# Reshaping a three-helix minibinder for a bacterial thioredoxin-domain protein

The target is a thioredoxin domain-containing protein from Bacteria, possibly one domain of a longer chain. The binder is a 68-residue minibinder.

Target sequence: MVRIDFFTKKDAEYSDYMRYIITNTLQEYGGEVTLNQIPENKATEEEISRYGIEVYPTIIVSGDNMDGFEKLEGMTRKADLINVMSMYDKK

Starting binder sequence: DIETEFIREAEKIAKDENITLEELREARNKIEKRFKKEFKNLSEENRKKIEFYVDVLAAIESFRKAKQ

This is the structural model for those sequences.
Amino acid sequence: MVRIDFFTKKDAEYSDYMRYIITNTLQEYGGEVTLNQIPENKATEEEISRYGIEVYPTIIVSGDNMDGFEKLEGMTRKADLINVMSMYDKK
Amino acid sequence: DIETEFIREAEKIAKDENITLEELREARNKIEKRFKKEFKNLSEENRKKIEFYVDVLAAIESFRKAKQ
């Protein structure tokens, strides 16, 4: 199962735009996906340190049965998101 | 410059809360057509930015269709 952790910041214009892209992508995606939306004020120090969160928005893509993650920072195209999701989609 | 014009146009459309679904689709098609024509003249950075905004407009369009 693909996991998406979406780190956002309220005043970052790209966060709202990226939310549209993520939602649109999930509507078309044929696999099972867990989406966690994590605003800056709710991100734990452990999450920030673990993923190296430096900019907003940031998308962390991982899989339940896989080690590691992929980090997508800032303006992320739908095609790039889909490509990374497919890497973590263990069936 | 051409690159700035593309980005400003896409942002204006994305922020337009009063745009109709038909107007949104037409605007996205125009930006896509122009992008294809100018593709070789755009930097890789600006290609990614324009594609991002095209994806945003398509996502907004899809969201509005689902509301109908």
């Amino acid at each position: 199962m693909v996991r998406i952790d979406f780190f956002t910041k309220k005043d970052a214009e790209y966060s709202d735009y990226m939310r549209y892209i993520i939602t649109n992508t999930l509507q078309e995606y044929g696999g099972e996906v867990t989406l966690n939306q994590i605003p800056e004020n709710k991100a734990t120090e452990e999450e920030i340190s673990r993923y190296g969160i430096e900019v907003y928005p940031t998308i962390i893509v991982s899989g339940d049965n896989m080690d590691g993650f992929e980090k997508l920072e800032g303006m992320t195209r739908k095609a790039d998101l889909i490509n990374v999701m497919s890497m973590y989609d263990k069936k | 410059d051409i690159e700035t014009e593309f980005i400003r146009e896409a942002e204006k459309i994305a922020k337009d809360e009063n745009i109709t679904l038909e107007e949104l689709r037409e605007a996205r098609n125009k930006i896509e057509k122009r992008f294809k024509k100018e593709f070789k003249n755009l930097s890789e950075e600006n290609r990614k930015k324009i594609e991002f905004y095209v994806d945003v407009l398509a996502a907004i369009e899809s969201f509005r269709k689902a509301k109908q």

No laboratory measurements went into this account: the structures and the effects on binding are all computer predictions.

The site on the target is mostly one helix, lined by Glu13, Tyr14, Tyr17, Tyr20, Ile21 and Asn24, plus a nearby stretch holding Met75, Arg77 and Lys78. It offers a greasy, aromatic middle, an acidic spot at Glu13 and a basic patch at Arg77 and Lys78. The binder meets it mainly with helix 3. Phe52, Tyr53 and Val56 cover the middle, Ala59 and Ile60 sit by Tyr20, and Glu51 and Asp55 face the basic patch. Helix 1 adds Ala14 against Tyr17 and Lys15 paired with Glu13. Each mutant below was built on the running best, and replaced it only if predicted to bind better.

1. Affinity for the target after Lys12→Arg + Ala27→Ile was predicted to be reduced, so the starting design remained the running best. Lys12 is on helix 1 and Ala27 on helix 2, and neither touched the target before or after. The model did show Phe52 reaching the target's Tyr14 and Lys15 losing its salt bridge with Glu13. The lost charge pair may have contributed, but nothing ties it to either swap.

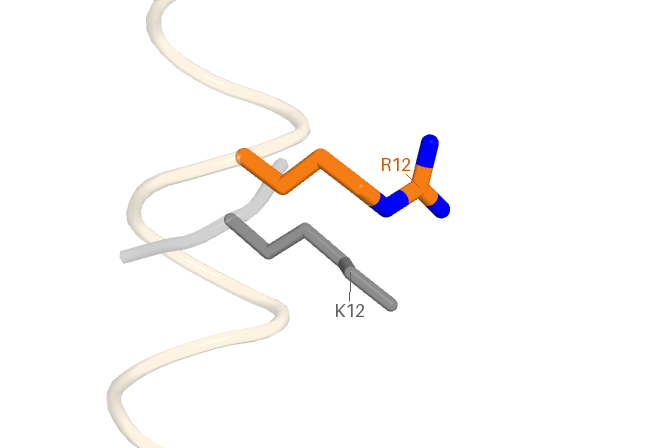
Close-up of Lys12→Arg, with the old side chain in gray and the new one in orange; target residues are colored blue, but none is close enough to be drawn. These views use one predicted model apiece and draw its polar contacts as dashes; some don't hold up in repeat predictions, and the text doesn't count them.

2. It was Glu11→Arg + Tyr53→Phe that was evaluated next, and the resulting binder was predicted to be about as tight as the running best, which stayed in place. On helix 1, Glu11 had only grazed the target's Tyr17, while Arg11 formed a salt bridge with Glu13, as opposite charges can. On helix 3, position 53 kept Tyr17, gained Tyr14 and lost Met75. Asp55 also turned from Lys78 to Arg77, and Lys48 let go of Arg77. These gains and losses may roughly cancel.

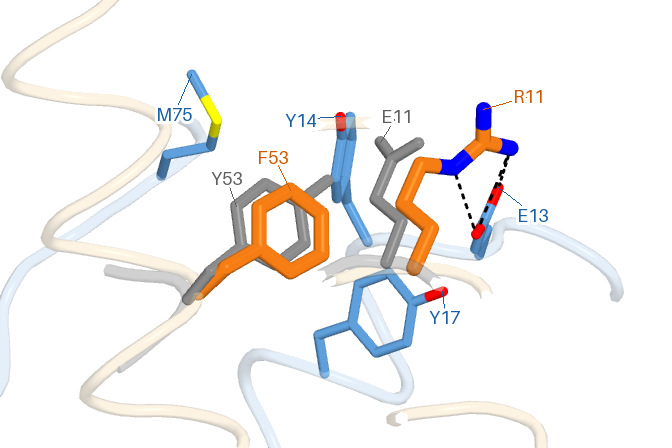
Close-up of Tyr53→Phe and Glu11→Arg, with Glu13, Tyr14, Tyr17 and Met75 of the target.

3. For Val56→Asn + Ala59→Ser, the predicted outcome was a large loss of affinity, and the running best stood. Both positions are on helix 3: Val56 had been pressed against the target's Tyr17 and Ile21, and Ala59 against Tyr20 and Asn24. With the swaps, the model could not place the binder reliably, so no new contacts can be read. Both replacements are more polar, a likely poor match for this largely greasy surface, though the pair cannot be separated.

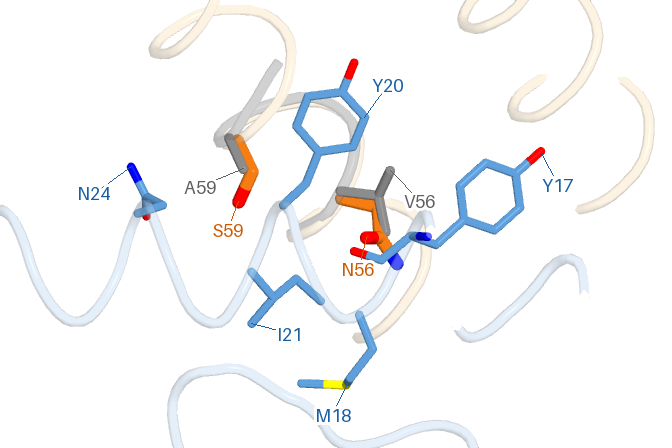
Close-up of Val56→Asn and Ala59→Ser laid onto the earlier design's pose, with Tyr17, Tyr20, Ile21 and Asn24 among the target residues drawn.

4. Introducing Ala14→Leu + Phe52→Leu into the binder was predicted to lower its affinity for the target severely, and the mutant was dropped. Ala14, on helix 1, had rested on the target's Tyr17; Phe52, on helix 3, had covered Tyr17, Ile21 and Met75. No dependable arrangement of the complex emerged afterwards. Leucine is greasy but has no aromatic ring, which may matter at position 52, while at position 14 it adds bulk. Either change could be responsible.

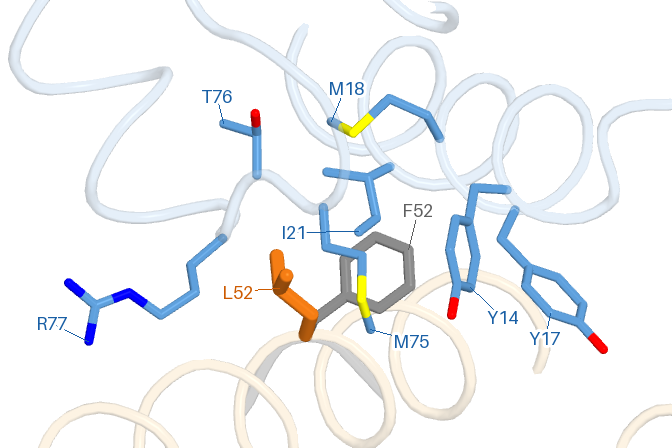
Close-up of Phe52→Leu laid onto the earlier design's pose, with Tyr17, Ile21 and Met75 among the target residues drawn.

5. The mutant Lys48→Glu + Phe52→Tyr + Ala59→Ile + Ser62→Ile was predicted to be strongly affinity-lowering, leaving the running best unchanged. All four positions are on helix 3. Lys48 had lain along the target's Arg77 despite their like charges, Phe52 had covered Tyr17, Ile21 and Met75, Ala59 had touched Tyr20 and Asn24, and Ser62 had been at the fringe near Asn24 and Gln27. The predicted binding arrangement became unreliable. Glu48 should have suited Arg77 on charge alone, so the trouble may lie in the other swaps, such as the added bulk at position 59.

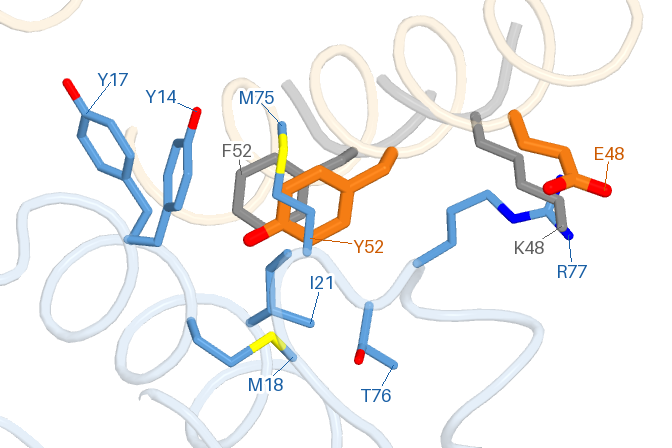
Close-up of Phe52→Tyr and Lys48→Glu laid onto the earlier design's pose, with Tyr17, Ile21, Met75 and Arg77 among the target residues drawn.

6. Affinity for the target after Glu11→Ile + Asp55→Val was predicted to be greatly reduced, and neither swap was kept. Glu11 had made only slight contact with the target's Tyr17. Asp55, on helix 3, had done more, lying against Ile21 and Lys78 and using its side chain to hydrogen-bond the backbone of Lys78. The mutant had no trustworthy predicted placement. Valine's side chain can neither form that hydrogen bond nor offer a negative charge to the basic patch, a plausible reason for the loss, though Glu11→Ile came with it.

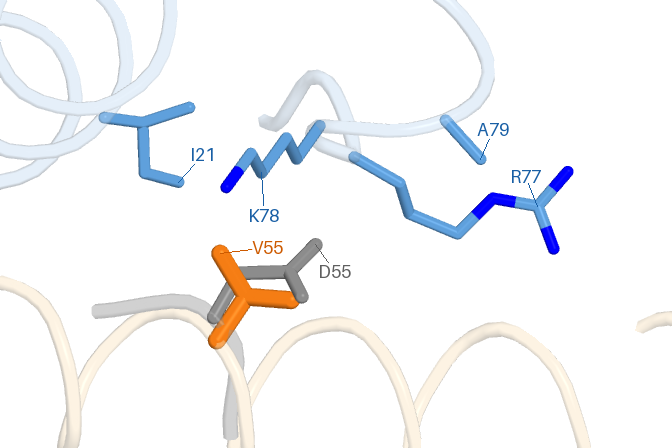
Close-up of Asp55→Val laid onto the earlier design's pose, with Ile21, Arg77, Lys78 and Ala79 of the target.

7. It was Glu51→Ala + Phe52→Ala that was evaluated here, and the resulting binder was predicted to be far looser than the running best, which held its place. These neighbors on helix 3 do different jobs: Glu51 formed a salt bridge with the target's Arg77, while Phe52 covered Tyr17, Ile21 and Met75. Once both were cut back, the model found no convincing pose. Alanine offers neither charge nor much greasy surface, so losing both roles at once probably hurt, in unknown proportions.

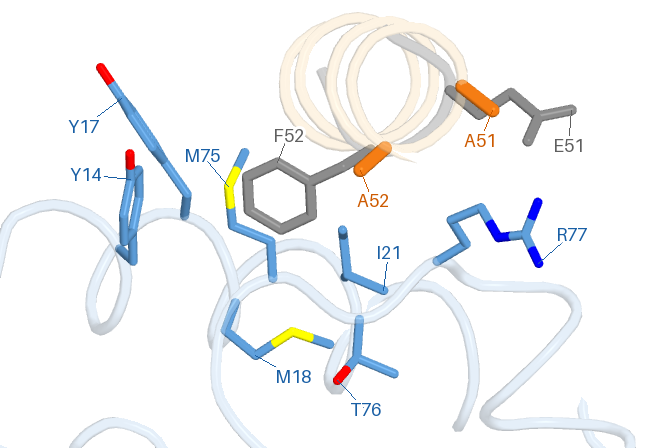
Close-up of Phe52→Ala and Glu51→Ala laid onto the earlier design's pose, with Tyr17, Ile21, Met75 and Arg77 among the target residues drawn.

8. For Arg34→Lys + Asn46→Glu, the predicted outcome was a loss of affinity, and the running best carried on. Arg34 on helix 2 and Asn46 on helix 3 are both away from the target, and so were their replacements. Elsewhere, Phe52 gained Tyr14, but Ala14 left Tyr17, Lys15 lost its salt bridge with Glu13, and Tyr53 left Met75. Those losses fit a weaker binder, but how swaps this remote would cause them is unclear.

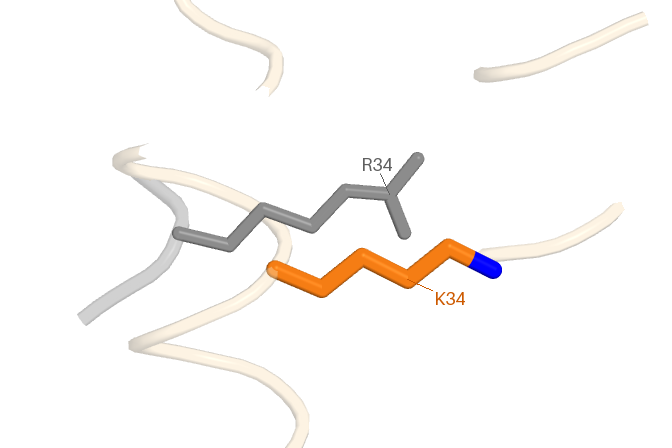
Close-up of Arg34→Lys, where no target residue is close enough to be drawn.

9. Introducing Lys49→Met + Ser62→His into the binder was predicted to lower its affinity for the target drastically, so both swaps were discarded. On helix 3, Met49 still lay against the target's Met75, as Lys49 had. His62 formed a hydrogen bond with Gln27, where Ser62 had made only marginal contact. Phe52 also gained Tyr14, and Phe63 gained Thr23 and Asn24, while Tyr53 lost Met75. This pose looks well furnished, and its contacts do not explain so large a drop.

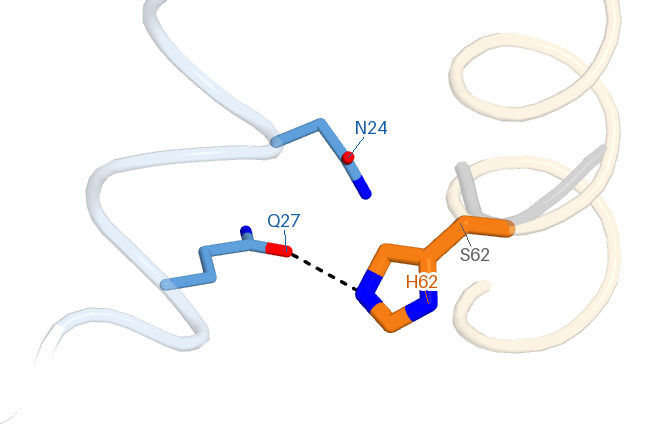
Close-up of Ser62→His, with Asn24 and Gln27 of the target.

10. The mutant Lys15→Gln + Lys33→Glu + Phe52→Met + Ile60→Val was predicted to be heavily affinity-lowering, and the running best was retained. Lys15 had paired with the target's Glu13, Phe52 had covered Tyr17, Ile21 and Met75, and Ile60 had touched Tyr20; Lys33, on helix 2, had no contact. The modelled complex lost its definition. Gln15 has no charge to offer Glu13, and Met52 has no ring, so either may have weakened the fit, but four swaps together prevent any firm assignment.

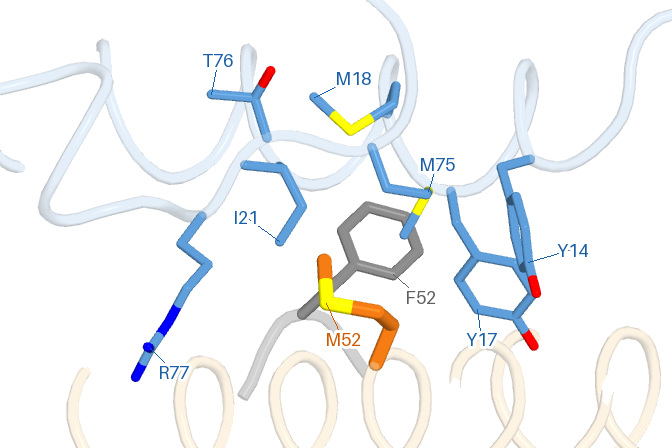
Close-up of Phe52→Met, with Tyr17, Ile21 and Met75 among the target residues drawn.

11. Affinity for the target after Lys48→Glu + Phe52→Met was predicted to be very much reduced, and the running best did not change. Lys48 had lain beside the target's Arg77, and Phe52 had covered Tyr17, Ile21 and Met75. Again the prediction gave no pose worth reading in detail. Glu48 would be expected to please Arg77, so the loss of the aromatic ring at 52 is the likelier culprit, though the pair was not tested apart.

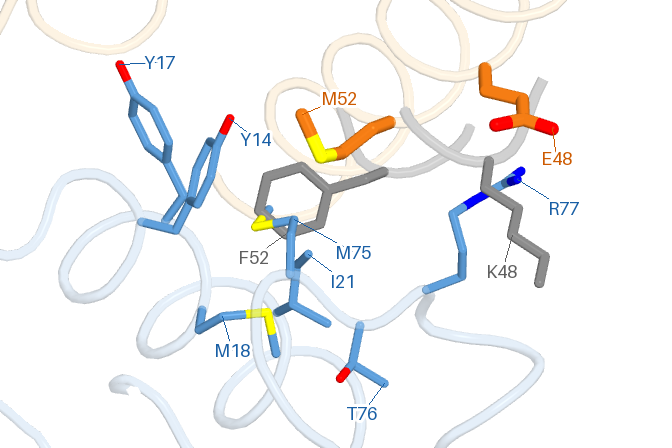
Close-up of Phe52→Met and Lys48→Glu, with Tyr17, Ile21, Met75 and Arg77 among the target residues drawn.

12. It was Phe6→Leu + Ile13→Val + Lys30→Ser + Tyr53→Phe that was evaluated, and the resulting binder was predicted to be about as tight as the running best, so it was not carried forward. Positions 6 and 13 on helix 1 and 30 on helix 2 had no target contact before or after. Phe53 kept the target's Tyr17 but lost Met75. Asp55 moved from Lys78 to Arg77, and Lys48 released Arg77. Phenylalanine differs from tyrosine only by lacking the hydroxyl, so a small effect at 53 is reasonable.

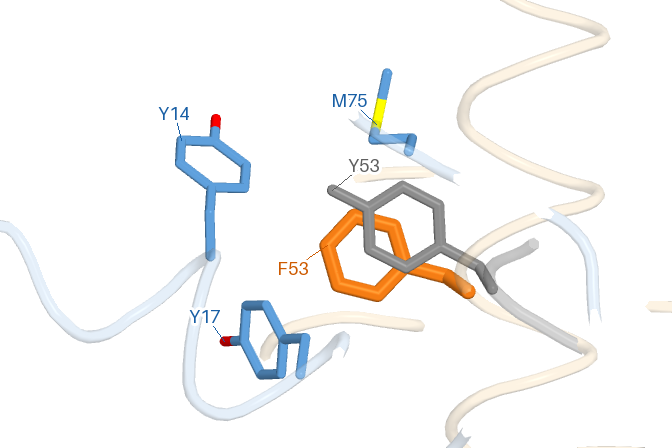
Close-up of Tyr53→Phe, with Tyr14, Tyr17 and Met75 of the target.

13. For Arg28→Lys + Asn46→Asp, the predicted outcome was a gain of affinity, and this mutant became the running best. Arg28 is on helix 2 and Asn46 on helix 3, and neither position touched the target before or after. Phe52 gained Tyr14 and Phe63 gained Thr23 and Asn24, while Ala14 lost Tyr17, Lys15 lost its salt bridge with Glu13 and Tyr53 lost Met75. Much the same shifts accompanied Asn46→Glu in a weaker mutant, so the contacts do not account for the improvement.

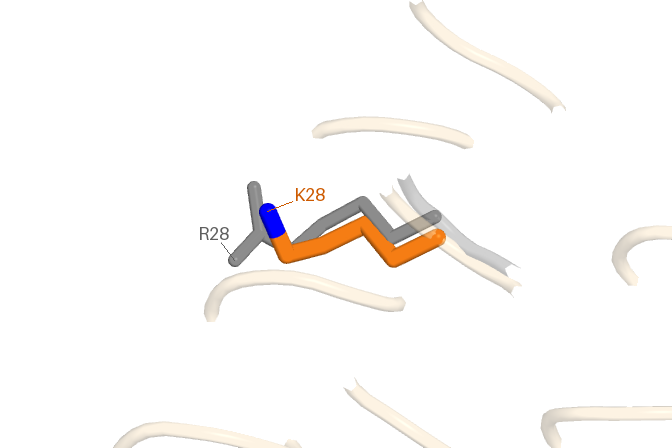
Close-up of Arg28→Lys, where no target residue is close enough to be drawn.

14. Introducing Ile7→Ala + Glu11→Arg + Glu32→Ile + Tyr53→Phe into the binder was predicted to raise its affinity for the target, and all four swaps were carried forward. Positions 7 and 32 made no target contact. Arg11 kept Tyr17 and added a salt bridge with Glu13, which Lys15 also regained. Phe53 touched Tyr14, Tyr17 and Met75, where Tyr53 had met only Tyr17. Better charge pairing at Glu13 may have helped, yet Glu11→Arg + Tyr53→Phe had made little difference in the starting design, so the credit stays shared.

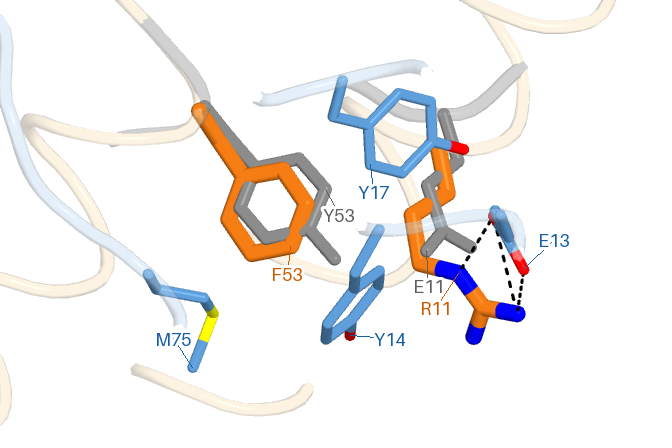
Close-up of Tyr53→Phe and Glu11→Arg, with Glu13, Tyr14, Tyr17 and Met75 of the target.

15. The mutant Asp1→Ser + Phe63→Tyr was predicted to be affinity-enhancing, and it became the running best. Residue 1, in the loop at the start of the chain, did not touch the target in either form. Near the end of helix 3, Phe63 had met the target's Tyr20, Thr23, Asn24 and Gln27, whereas Tyr63 kept only Tyr20. Fewer contacts alongside a better prediction is a puzzle. Tyrosine's hydroxyl may sit more comfortably at this polar edge, but the contacts do not show it.

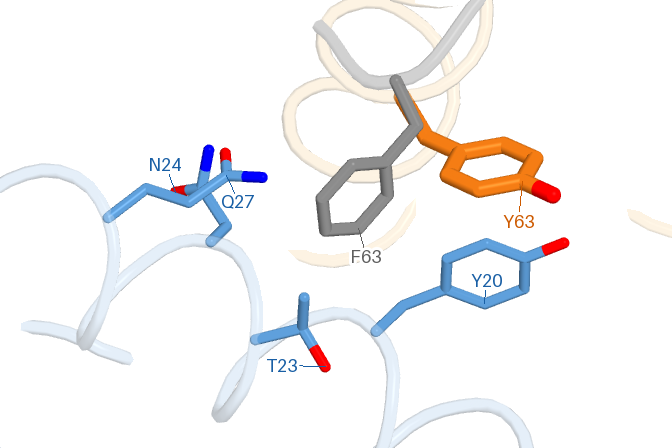
Close-up of Phe63→Tyr, with Tyr20, Thr23, Asn24 and Gln27 of the target.

16. Affinity for the target after Ala59→Val + Tyr63→Trp was predicted to be profoundly reduced, so Ala59 and Tyr63 stayed. Locally the swaps looked generous: Val59 kept Tyr20 and Asn24 and added Ile21, while Trp63 kept Tyr20, added Thr23 and Asn24, and hydrogen-bonded Gln27. On helix 1, however, Ala14 lost Tyr17 and Lys15 lost Glu13. Both new side chains are larger, and the extra bulk may have disturbed the fit elsewhere.

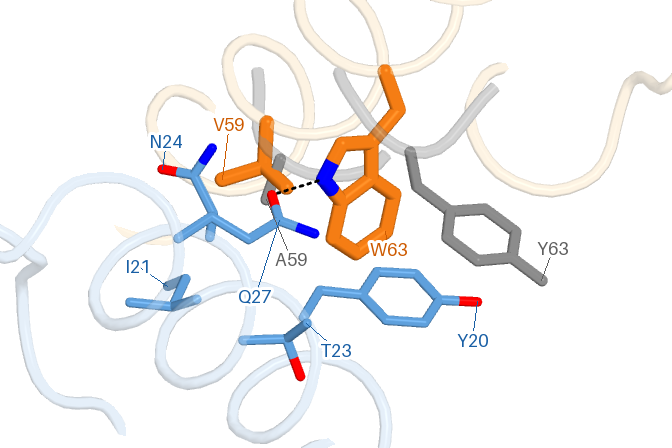
Close-up of Ala59→Val and Tyr63→Trp, with Tyr20, Ile21, Thr23, Asn24 and Gln27 of the target.

17. It was Ala14→Met + Lys49→Tyr + Phe52→Tyr + Ile60→Leu that was evaluated, and the resulting binder was predicted to be much looser than the running best, which was kept. Ala14 had touched the target's Tyr17, Lys49 had touched Met75, and Ile60 had touched Tyr20. Phe52 had by now spread over Tyr14, Tyr17, Ile21, Met75 and Thr76. None of this survived in a pose the model could support. Tyr52 would bring a polar hydroxyl into a greasy contact, one possible cause among four swaps.

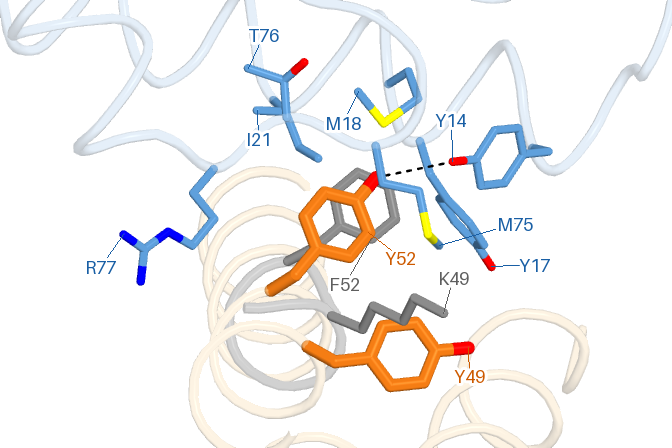
Close-up of Phe52→Tyr and Lys49→Tyr, with Tyr14, Tyr17, Ile21 and Met75 among the target residues drawn.

18. For Lys48→Met + Phe52→Tyr + Asp55→Pro + Ser62→Arg, the predicted outcome was a very large loss of affinity, and the running best stayed as it was. Lys48 had lain by the target's Arg77, Phe52 over the greasy middle, and Ser62 at the edge near Asn24 and Gln27. Asp55 had touched Ile21 and hydrogen-bonded the backbone of Lys78. The mutant gave no reliable complex. Proline fits badly within a helix and cannot replace aspartate's charge, so it is a strong suspect, but not the only one.

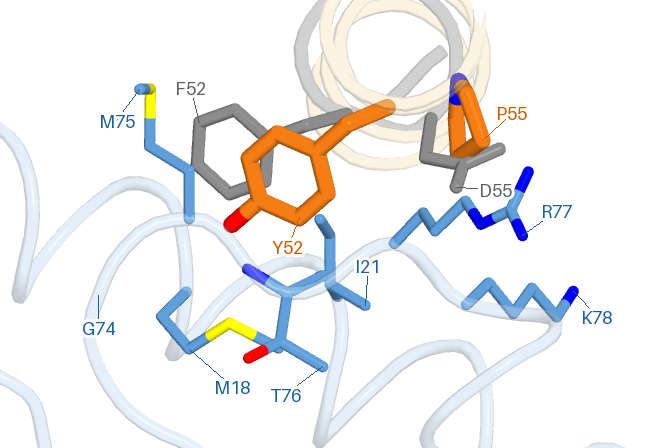
Close-up of Phe52→Tyr and Asp55→Pro laid onto the earlier design's pose, with Ile21, Met75, Arg77 and Lys78 among the target residues drawn.

The best design overall was therefore the Asp1→Ser + Phe63→Tyr mutant, which also carries the swaps at positions 7, 11, 28, 32, 46 and 53. It is predicted to bind far more tightly than the starting design.

Final binder sequence: SIETEFAREARKIAKDENITLEELREAKNKIIKRFKKEFKNLSEEDRKKIEFFVDVLAAIESYRKAKQ

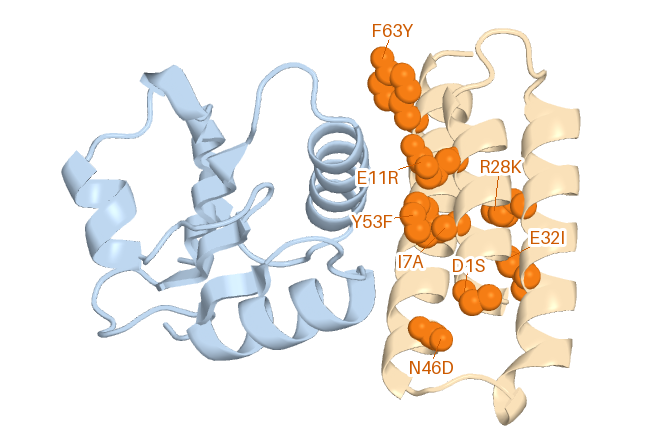
The whole final complex, with the target in pale blue, the binder in pale orange, and the side chains that differ from the start shown as orange spheres.

What does this target want from a binder? The predictions favor a helix that lays a greasy, aromatic strip over Tyr14, Tyr17, Ile21 and Met75. Phe52 is its center: leucine, methionine, alanine and tyrosine all came with large predicted losses, though always beside other swaps. Position 53 accepts tyrosine or phenylalanine, and Val56 is best left greasy.

Around Tyr20 and Asn24, the predictions favor a small residue at 59. Serine, isoleucine and valine there all belonged to much weaker mutants, so both added polarity and added bulk are suspect. Ile60 is best kept, though its swaps were never tested alone. At 63, tyrosine is the favored choice, while tryptophan appeared only in a poor pair.

Charge should answer charge. Acids at 51 and 55 suit Arg77 and Lys78, and Asp55 also hydrogen-bonds the Lys78 backbone. Basic residues at 11 and 15 suit Glu13, although the Lys15 salt bridge was absent from one improved mutant, so it looks helpful rather than essential. Lys48 and Lys49 are safest unchanged, since every mutant altering them fared far worse, always with other swaps present. The same caution covers enlarging Ala14 or replacing Ser62.

Finally, extra contacts are not a reliable guide. Some well-connected mutants were predicted to be much weaker, and one improvement came with fewer contacts. Positions away from the interface, such as 46, deserve testing too, with each swap tried alone where possible.